# Fitting a minibinder to a bacterial plastocyanin

The target is a plastocyanin from Acidobacteriota, or possibly one domain of it. The site is a stretch of strands and loops, where aromatic and other hydrophobic side chains lie among charged ones. The binder is a helical protein of 77 residues.

Target sequence: MRTRHYRSGLLAGMLLSGAVAHAADVTARLSLAPKGKNERMPPAVAWLTPLSPDAVPVHPGKFTLLQKNKMFSPHLLVVPLGSAVSFPNADPFFHNVFSLFDGKRFDLGLYEAGSMRTVTFSREGVSYIFCNIHPDMSAVVLSLATPYFSVAADDGVFRMTAVPGGTYELHVWVEGRRDDALNHLTRQVTVPAEEATDLGRIDAGPPSQPATHLNKFGQSYEIDHKTY

Starting binder: MIYDFGSSDYELAKAVAYLYYVHTKEYGPISLEDFLEYLSDYGNAEELLRENGLYKSEEDVEEALRFVERVLEEYRQ

Computed backbone of the complex, before any changes:
């Protein structure tokens, strides 16, 4: 009688275990050699695109990329394909938002403090987000057509949960790495049903090293010199 | 320089975003699409790279043009 206080939880637990019998976790670990021992883990995402003909639905959501203190927050945002992302301006001055590259292209113009603009990300890919009046502001939006993804933890571990058994294509994006190096990481993987899978080490290689980049004087983009 | 061979798309995107900022600051507002069309010309790209200390070789201009063309192609879809 007294243990009947928790009666429903036990039966529900059994049914739930049966419901997930065909899925397991997939892990991997990002390797960043060569890197100094004090270097922080860069923003990185791993994802599994199903290669089977059965589509796995993603559920578009609503997300926010906040502009405050001349920064986008968060710096990296992963969204389901079709999601709406709002860009509220929480600074006491104007901001601009525009994007470059593979995901969604847009330019929202200038908008004042306290106002907001919204963009729907309808194409899979990486969008780099900028402000045209604060050149050090940047962010990344990654729009994915798969729910099976993981942002790397501080220790470099990816963990994709509840991945059904099947064949997938592994993709990796790492900020500051060459696209050809990242494309070489793309590979087919087989995920067994009902068994945790460790994909092992993902070697992202060395970071990009521009020969002459804007901060060769140790200054940011907004350094205003009368000489160009 | 915007980049050298081996730059990531993120670094290229940051460099192009910086050039858009500088151009807008000097010459006034321009749409992103019109700026990218401006930057898609070899002469304009070379001049803008040189003026901003981002030119090392013709390869920098060619890589900038390839990046901009990829962005413009996607922009019009």

Every structure and outcome here is computed, so the effects on binding are informed guesses and not measurements.

At the start, the binder's first helix lies across the target's Phe98, Leu100, Tyr128 and Phe130, while its fourth meets Phe101 and Arg105. Each design is compared with the best so far, called the working design. Residues numbered above 77 always belong to the target, and lower numbers are the binder's unless marked otherwise.

## 1. Ala13→Gly + Val22→Ala + Glu74→Ala

Ala13 rests on the target's Tyr128 and Phe130, and Val22 makes no lasting contact. Glu74 forms a salt bridge with Arg123, touches Arg105 and sits near the like-charged Asp102. Is this variant worth pursuing?

No, it is predicted to bind worse, and its placement becomes uncertain. Glycine probably loosens the first helix and removes packing, while Ala74 cannot form the salt bridge.

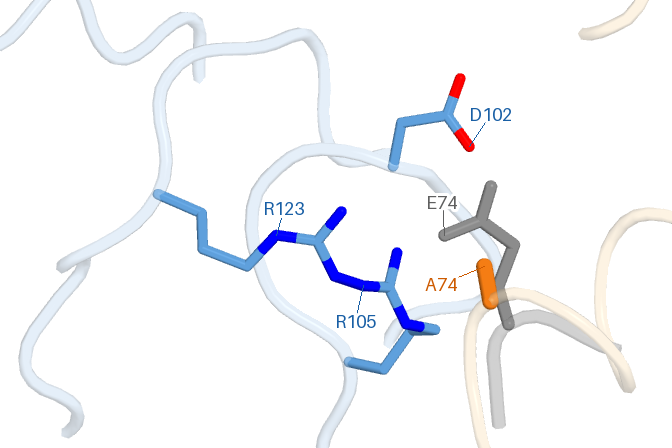
Glu74→Ala beside the target's Asp102, Arg105 and Arg123, with the old side chain gray, the new one orange and target residues blue. In every panel, a dashed line is a polar contact in that particular model; the text goes by what most predictions agree on, which may be fewer bonds.

## 2. Asp9→Asn + Lys14→Arg

Asp9 touches the target's Phe101 and Asp179, putting two negative charges together. Lys14 lies against Phe130. Do these substitutions leave binding unchanged?

No, predicted binding goes up, and both enter the working design. The binder shifts, Asn9 hydrogen-bonds to Asp179, and Arg14 keeps Phe130 while adding a hydrogen bond to Ser138. Trading repulsion for a hydrogen bond is a plausible gain, though the arginine may share the credit.

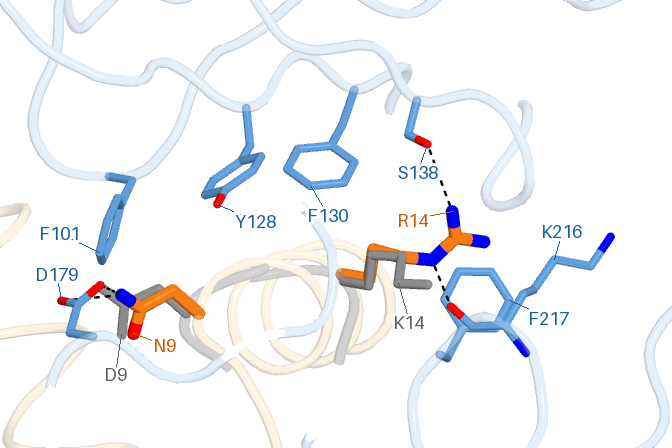
Asp9→Asn and Lys14→Arg with the target's Phe101, Phe130, Ser138 and Asp179.

## 3. Asn9→Asp + Asn52→Met + Phe67→Leu

Asn9 holds its new bond to the target's Asp179, Asn52 has no regular partner, and Phe67 covers Leu100 and Phe101. Should we consider this variant a downgrade?

Yes, a predicted downgrade. The binder moves, leaving Asp9 near both Asp102 and Asp179. Leu67 only grazes Leu214, and Glu74 loses its bridge to Arg123. Met52 reaches Phe217, but that apparently cannot offset the repulsion and lost packing.

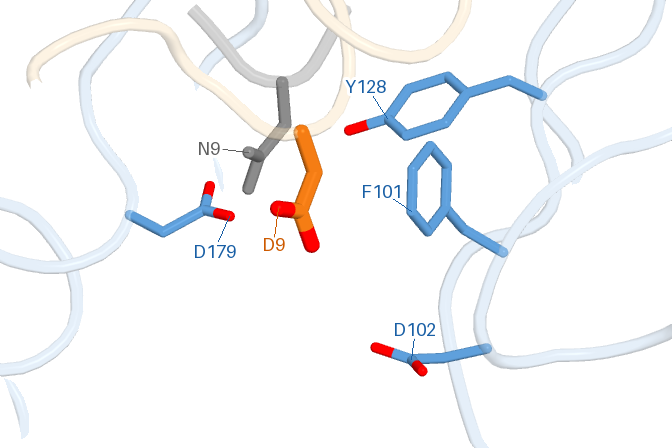
Asn9→Asp among the target's Phe101, Asp102, Tyr128 and Asp179.

## 4. Asp4→Asn + Glu74→Leu + Tyr75→Trp

Asp4 has no lasting contact, Glu74 pairs with the target's Arg105 and Arg123, and Tyr75 leans on Arg105. Which way does affinity shift?

Upward, according to the prediction, and all three are kept. Asn4 hydrogen-bonds to Gln209. Leu74 gives up the salt bridges but touches Asp102 and bonds to Arg123 through the backbone. Trp75 spreads over Ser99, Leu100 and Arg105 and hydrogen-bonds to the backbone of Phe101. The larger ring may more than repay the lost charge pairs.

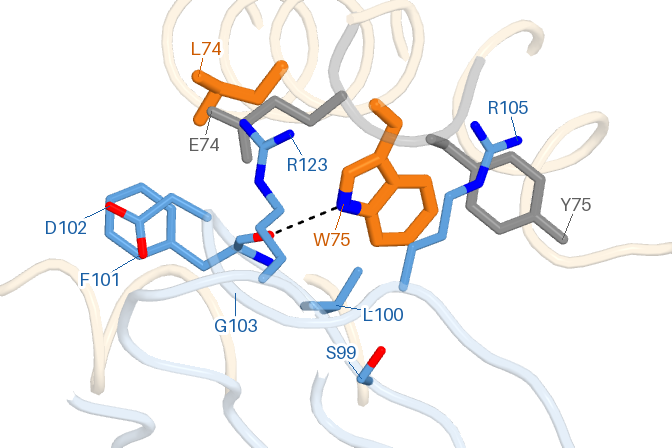
Glu74→Leu and Tyr75→Trp near the target's Leu100, Phe101, Asp102, Arg105 and Arg123.

## 5. Glu11→Ser + Leu32→Gln + Leu74→Phe

Glu11 hydrogen-bonds to the target's Ser208, Leu32 sits on Phe98, and Leu74 meets Asp102 and Arg123. Is this variant affinity-enhancing, affinity-reducing or neutral?

Strongly affinity-reducing in the model, which finds no reliable way to seat it. Polar glutamine is probably a poor partner for Phe98, though the shorter Ser11 or bulkier Phe74 could also be responsible.

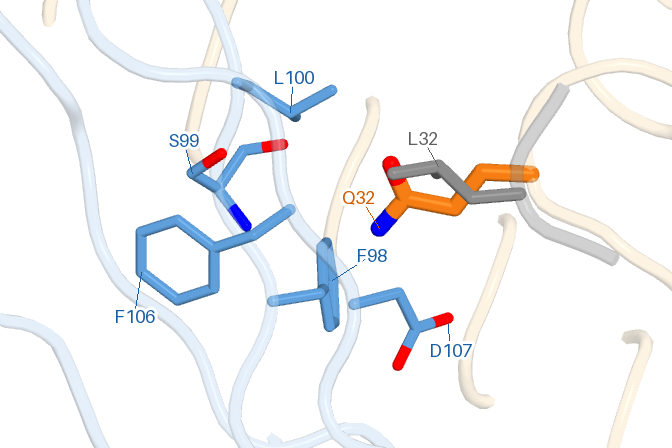
Leu32→Gln, laid onto the earlier design's pose, near the target's Phe98, Leu100 and Asp107.

## 6. Tyr3→Glu + Ser8→Pro + Tyr20→Arg

Tyr3 has no consistent partner, Ser8 brushes the target's Gly176, Arg177, Arg178 and Ser208, and Tyr20 lies on Phe98 and Asn132. Is this one worth taking further?

No, it is expected to bind far worse, with no dependable binding geometry. Arginine removes a ring from beside Phe98, and proline may constrain the loop entering the first helix.

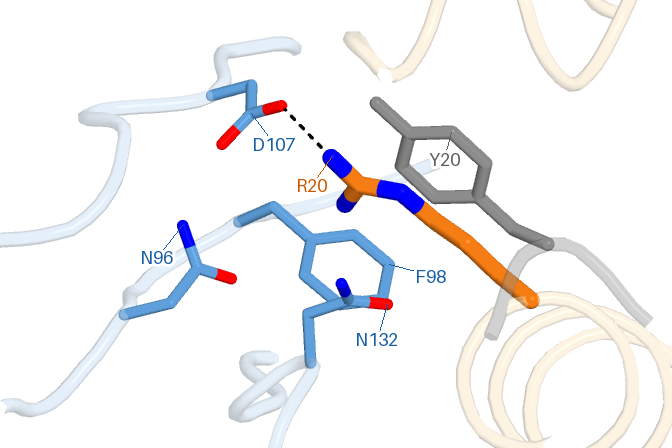
Tyr20→Arg near the target's Phe98, Asp107 and Asn132.

## 7. Ser7→Asn + Val16→Ala + Leu32→Val

Ser7 lightly touches the target's Arg178 and Ser208. Val16 covers Leu100, and Leu32 covers Phe98. Does binding stay the same?

No, predicted binding falls sharply, and the binder's position is unresolved. Ala16 and Val32 are both still hydrophobic, but shortening them together probably leaves Phe98 and Leu100 poorly covered.

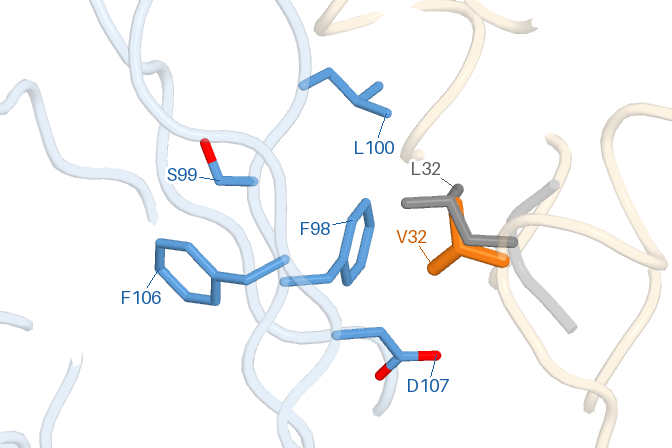
Leu32→Val beside the target's Phe98, Leu100 and Asp107.

## 8. Gly6→Thr + Ser8→Tyr + Arg70→Phe

Gly6 makes a backbone hydrogen bond to the target's Arg178, Ser8 skims the same loop, and Arg70 lies against Phe101. Is this a step down from the working design?

Yes, a large predicted downgrade, again without a trustworthy pose. The binder's opening loop may lack room for threonine and tyrosine, although the effect of Phe70 cannot be separated out.

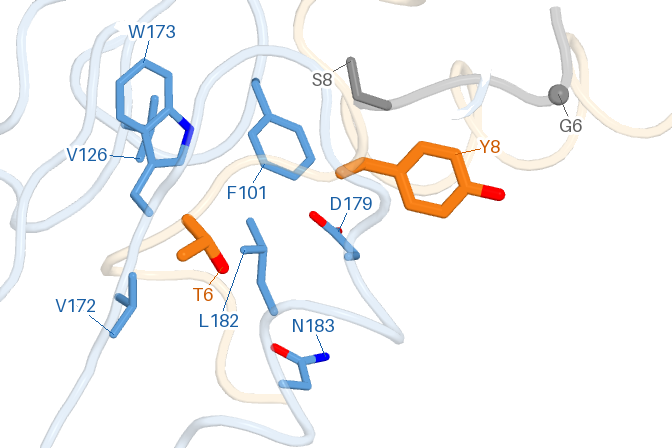
Ser8→Tyr and Gly6→Thr, laid onto the earlier design's pose, with target residues including Phe101, Trp173 and Asp179.

## 9. Ala17→Leu + Tyr20→Trp + Phe67→Met

Ala17 sits against the target's Phe98 and Phe130, Tyr20 against Phe98 and Asn132, and Phe67 against Phe101. In which direction does affinity move?

Steeply downward in the prediction, with no convincing docked arrangement. Enlarging two residues on one helix face probably crowds the target's rings, and Met67 gives up an aromatic contact.

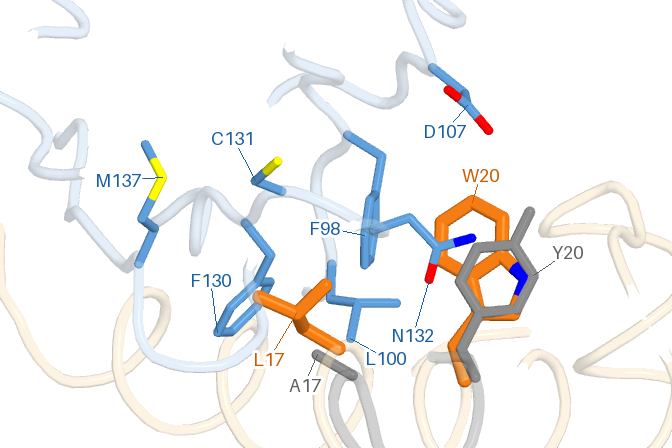
Ala17→Leu and Tyr20→Trp, laid onto the earlier design's pose, near the target's Phe98, Phe130 and Asn132.

## 10. Ser7→Gly + Tyr10→Phe + Leu32→Ile

Ser7 makes only glancing contacts, and Leu32 rests on the target's Phe98. Tyr10 lies among Tyr128, Val140 and Glu175 and hydrogen-bonds to Ser138. How should we classify this variant?

As affinity-enhancing, by prediction, so all three carry forward. The binder shifts, and Gly7 forms a backbone hydrogen bond to Arg178. Phe10 keeps its neighbors and adds the target's His75, so the hydroxyl appears dispensable. Ile32 reaches Leu100 and Asp107 as well as Phe98. A more pliable loop and snugger packing may both contribute.

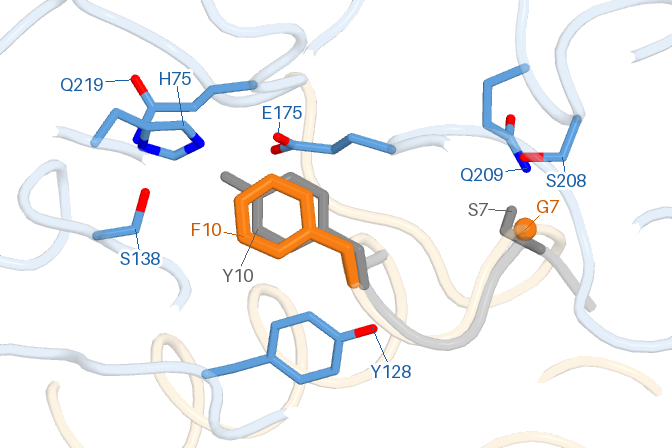
Tyr10→Phe and Ser7→Gly with the target's His75, Tyr128, Ser138, Glu175 and Ser208.

## 11. Gly43→Asp + Val71→Ala + Gln77→Glu

Gly43 has no regular target contact, Val71 touches Phe101, and Gln77 just reaches Arg123. Is this variant worth pursuing?

Yes, it is predicted to bind better and becomes the working design. Glu77 forms salt bridges with Arg105 and Arg123, the likeliest source of the gain. Ala71 mostly lets go of Phe101, but Leu74 now lies against both that ring and Arg105. Asp43 finds no partner.

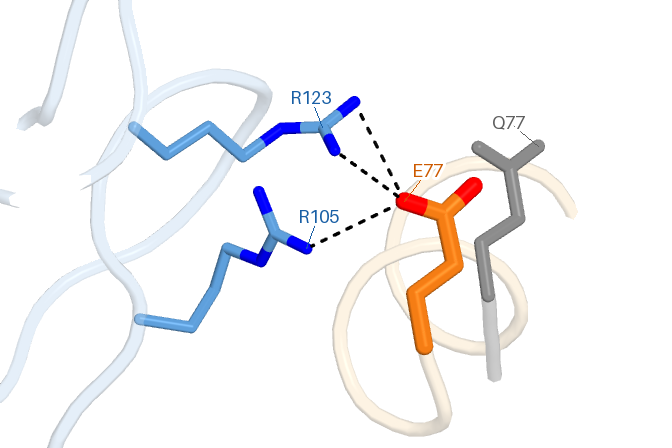
Gln77→Glu beside the target's Arg105 and Arg123.

## 12. Tyr3→Asp + Leu74→Gln + Glu77→Leu

Tyr3 now hydrogen-bonds to the backbone of the target's Pro135. Leu74 touches Phe101, Asp102 and Arg105, and Glu77 holds the arginine pair. Is binding unaffected?

No, computed binding drops a long way. The pose changes, Asp3 loses contact, and Leu77 only brushes Arg105. Gln74 stays engaged and even hydrogen-bonds to Asp102, which makes the missing salt bridges the leading suspect.

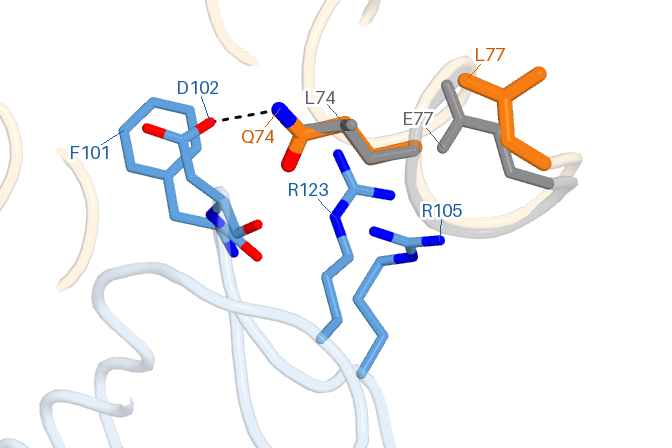
Leu74→Gln and Glu77→Leu with the target's Phe101, Asp102, Arg105 and Arg123.

## 13. Leu12→Lys + Leu65→Val + Glu69→Arg

None of these three residues is in steady contact with the target. Should we count this variant as a downgrade?

No, it is a predicted upgrade, and all three stay. The new side chains make no lasting contact either. Elsewhere, Ile2 meets Gln209, and Gly6 and Asn9 gain backbone hydrogen bonds to Arg178 and Asp179, while Tyr3 and Ser8 lose bonds. The contacts do not clearly explain the gain.

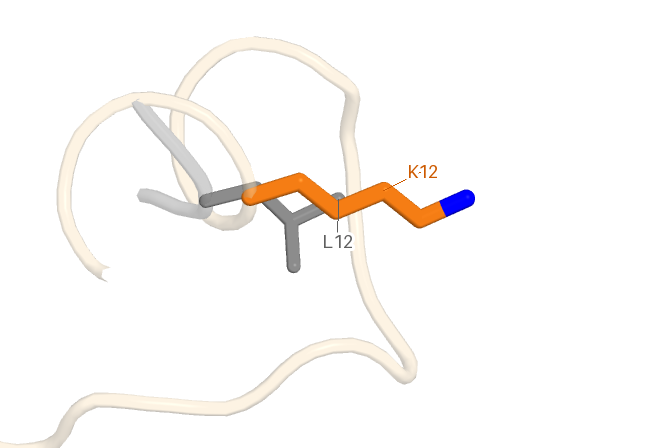
Leu12→Lys, with no target residue close enough to be drawn.

## 14. Ile32→Glu + Glu77→Phe

Ile32 covers the target's Phe98 and Leu100, and Glu77 bridges Arg105 and Arg123. Which way will affinity go?

Far downward, the model suggests. Glu32 keeps Phe98 but loses Leu100 and brings a negative charge up to Asp107. Phe77 scarcely reaches Arg105. Both changes plausibly hurt, one adding repulsion and the other removing attraction.

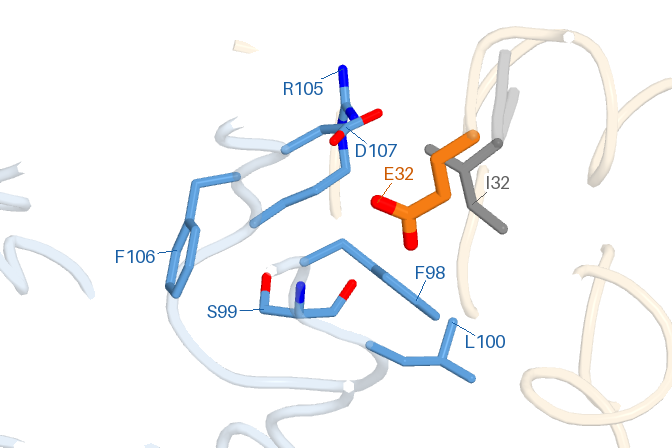
Ile32→Glu near the target's Phe98, Leu100 and Asp107.

## 15. Gly7→Asp + Arg14→Ile + Leu36→Lys

Gly7 now only skims the target's Arg178 and Ser208. Arg14 lies on Phe130, and Leu36 on Leu100. Does this enhance affinity, reduce it or neither?

It greatly reduces predicted affinity, even though Asp7 forms a salt bridge with Arg178 and Ile14 touches Phe130 and Phe217. Lys36 leaves Leu100, the binder shifts, and Ile2, Tyr3 and Gly6 lose contacts. Those losses probably outweigh the additions.

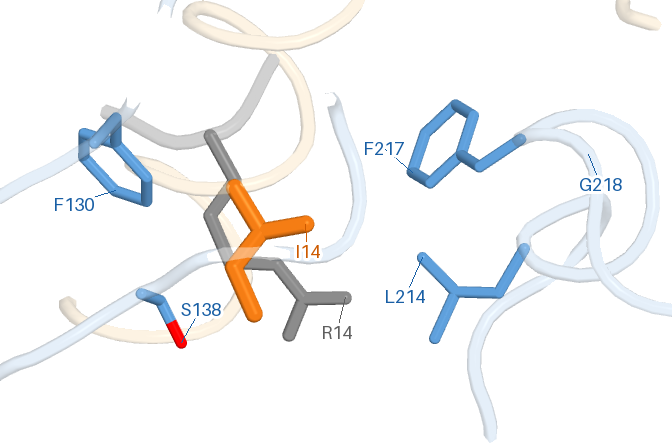
Arg14→Ile with the target's Phe130, Ser138, Leu214 and Phe217.

## 16. Asn9→Ala + Ala17→Val

Asn9 touches the target's Phe101, Tyr128 and Asp179, with a backbone hydrogen bond to the last. Ala17 sits on Phe130. Is this pair worth keeping?

No, it is predicted to bind much worse. Ala9 loses Asp179. Val17 adds Phe98 and Pro135, but Ala13 comes off Tyr128 and Val16 off Leu100, suggesting that the extra bulk props the helix away from the surface.

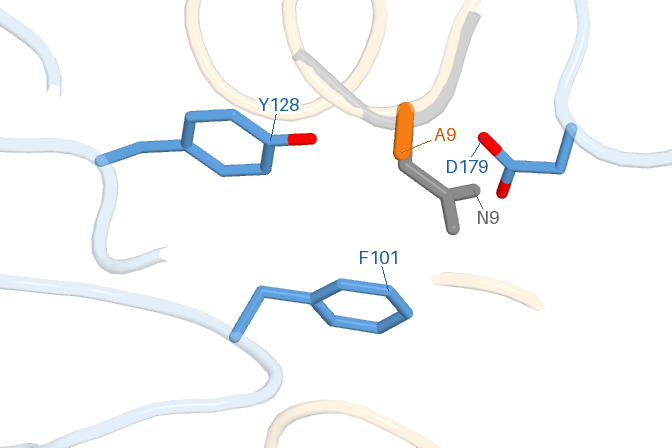
Asn9→Ala beside the target's Phe101, Tyr128 and Asp179.

## 17. Ala17→Gly + Tyr20→Arg + Leu36→Ala

Ala17 meets the target's Phe130, Tyr20 meets Phe98 and Asn132, and Leu36 meets Leu100. Does binding hold steady?

No, modelled binding falls heavily. Arg20 gains a salt bridge with Asp107 but leaves Phe98, Gly17 loses Phe130, and Ala36 loses Leu100. The binder moves, and Phe10 slips off the target's His75 and Val140. The charge pair seems a poor exchange for so much hydrophobic packing.

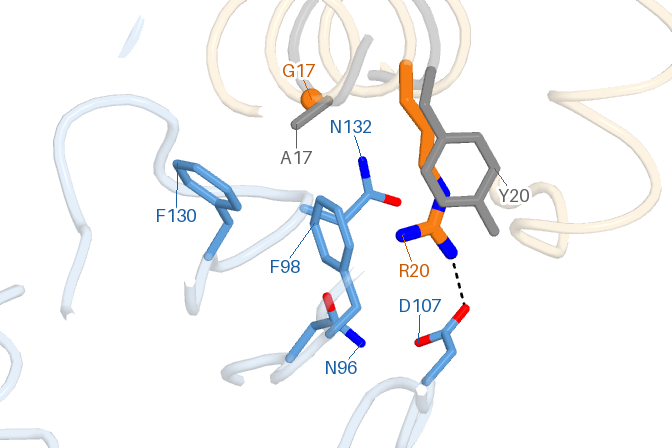
Tyr20→Arg and Ala17→Gly near the target's Phe98, Asp107, Phe130 and Asn132.

## The final design

The best overall is design 13, which also carries the substitutions from designs 2, 4, 10 and 11. It is predicted to bind far better than the start, with a confidently modelled interface.

Final binder: MIYNFGGSNFEKARAVAYLYYVHTKEYGPISIEDFLEYLSDYDNAEELLRENGLYKSEEDVEEAVRFVRRALELWRE

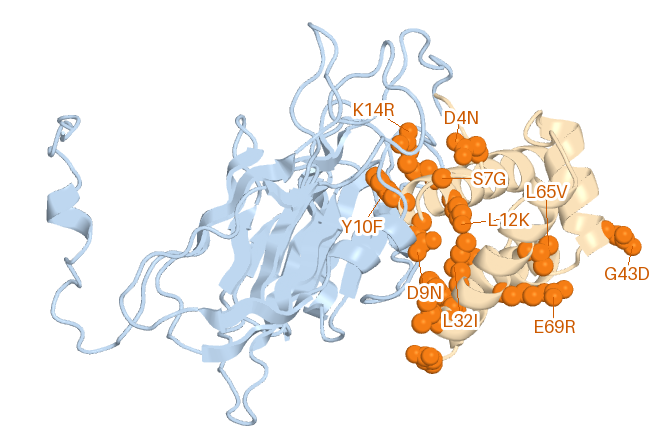
The final complex, with the target pale blue, the binder pale orange and side chains that differ from the start as orange spheres.

## What this target wants

Substitutions always came in groups, so preferences at single positions are inferences.

The predictions favor close hydrophobic cover of the target's Phe98, Leu100, Tyr128 and Phe130. On the binder's first helix, that means aromatic rings at 10 and 20, valine at 16 and alanines at 13 and 17. Position 17 looks especially tight, since designs with either larger or smaller residues there fare badly. Ile32 and Leu36 complete the patch, while Phe67 and Leu74 cover the target's Phe101 and Trp75 lies along its Arg105.

Around the edge, the predictions favor a neutral asparagine at binder position 9 beside the target's Asp179, and a glutamate at 77 for its Arg105 and Arg123. Glycines at 6 and 7 appear to suit the loop that meets the target's Arg178.

They disfavor acids at binder positions 9 and 32, glycine in the first helix's contact face, bulk in the opening loop, and shorter or polar residues at 32 and 36. In these predictions, a new salt bridge does not rescue a design that gives up its central hydrophobic packing.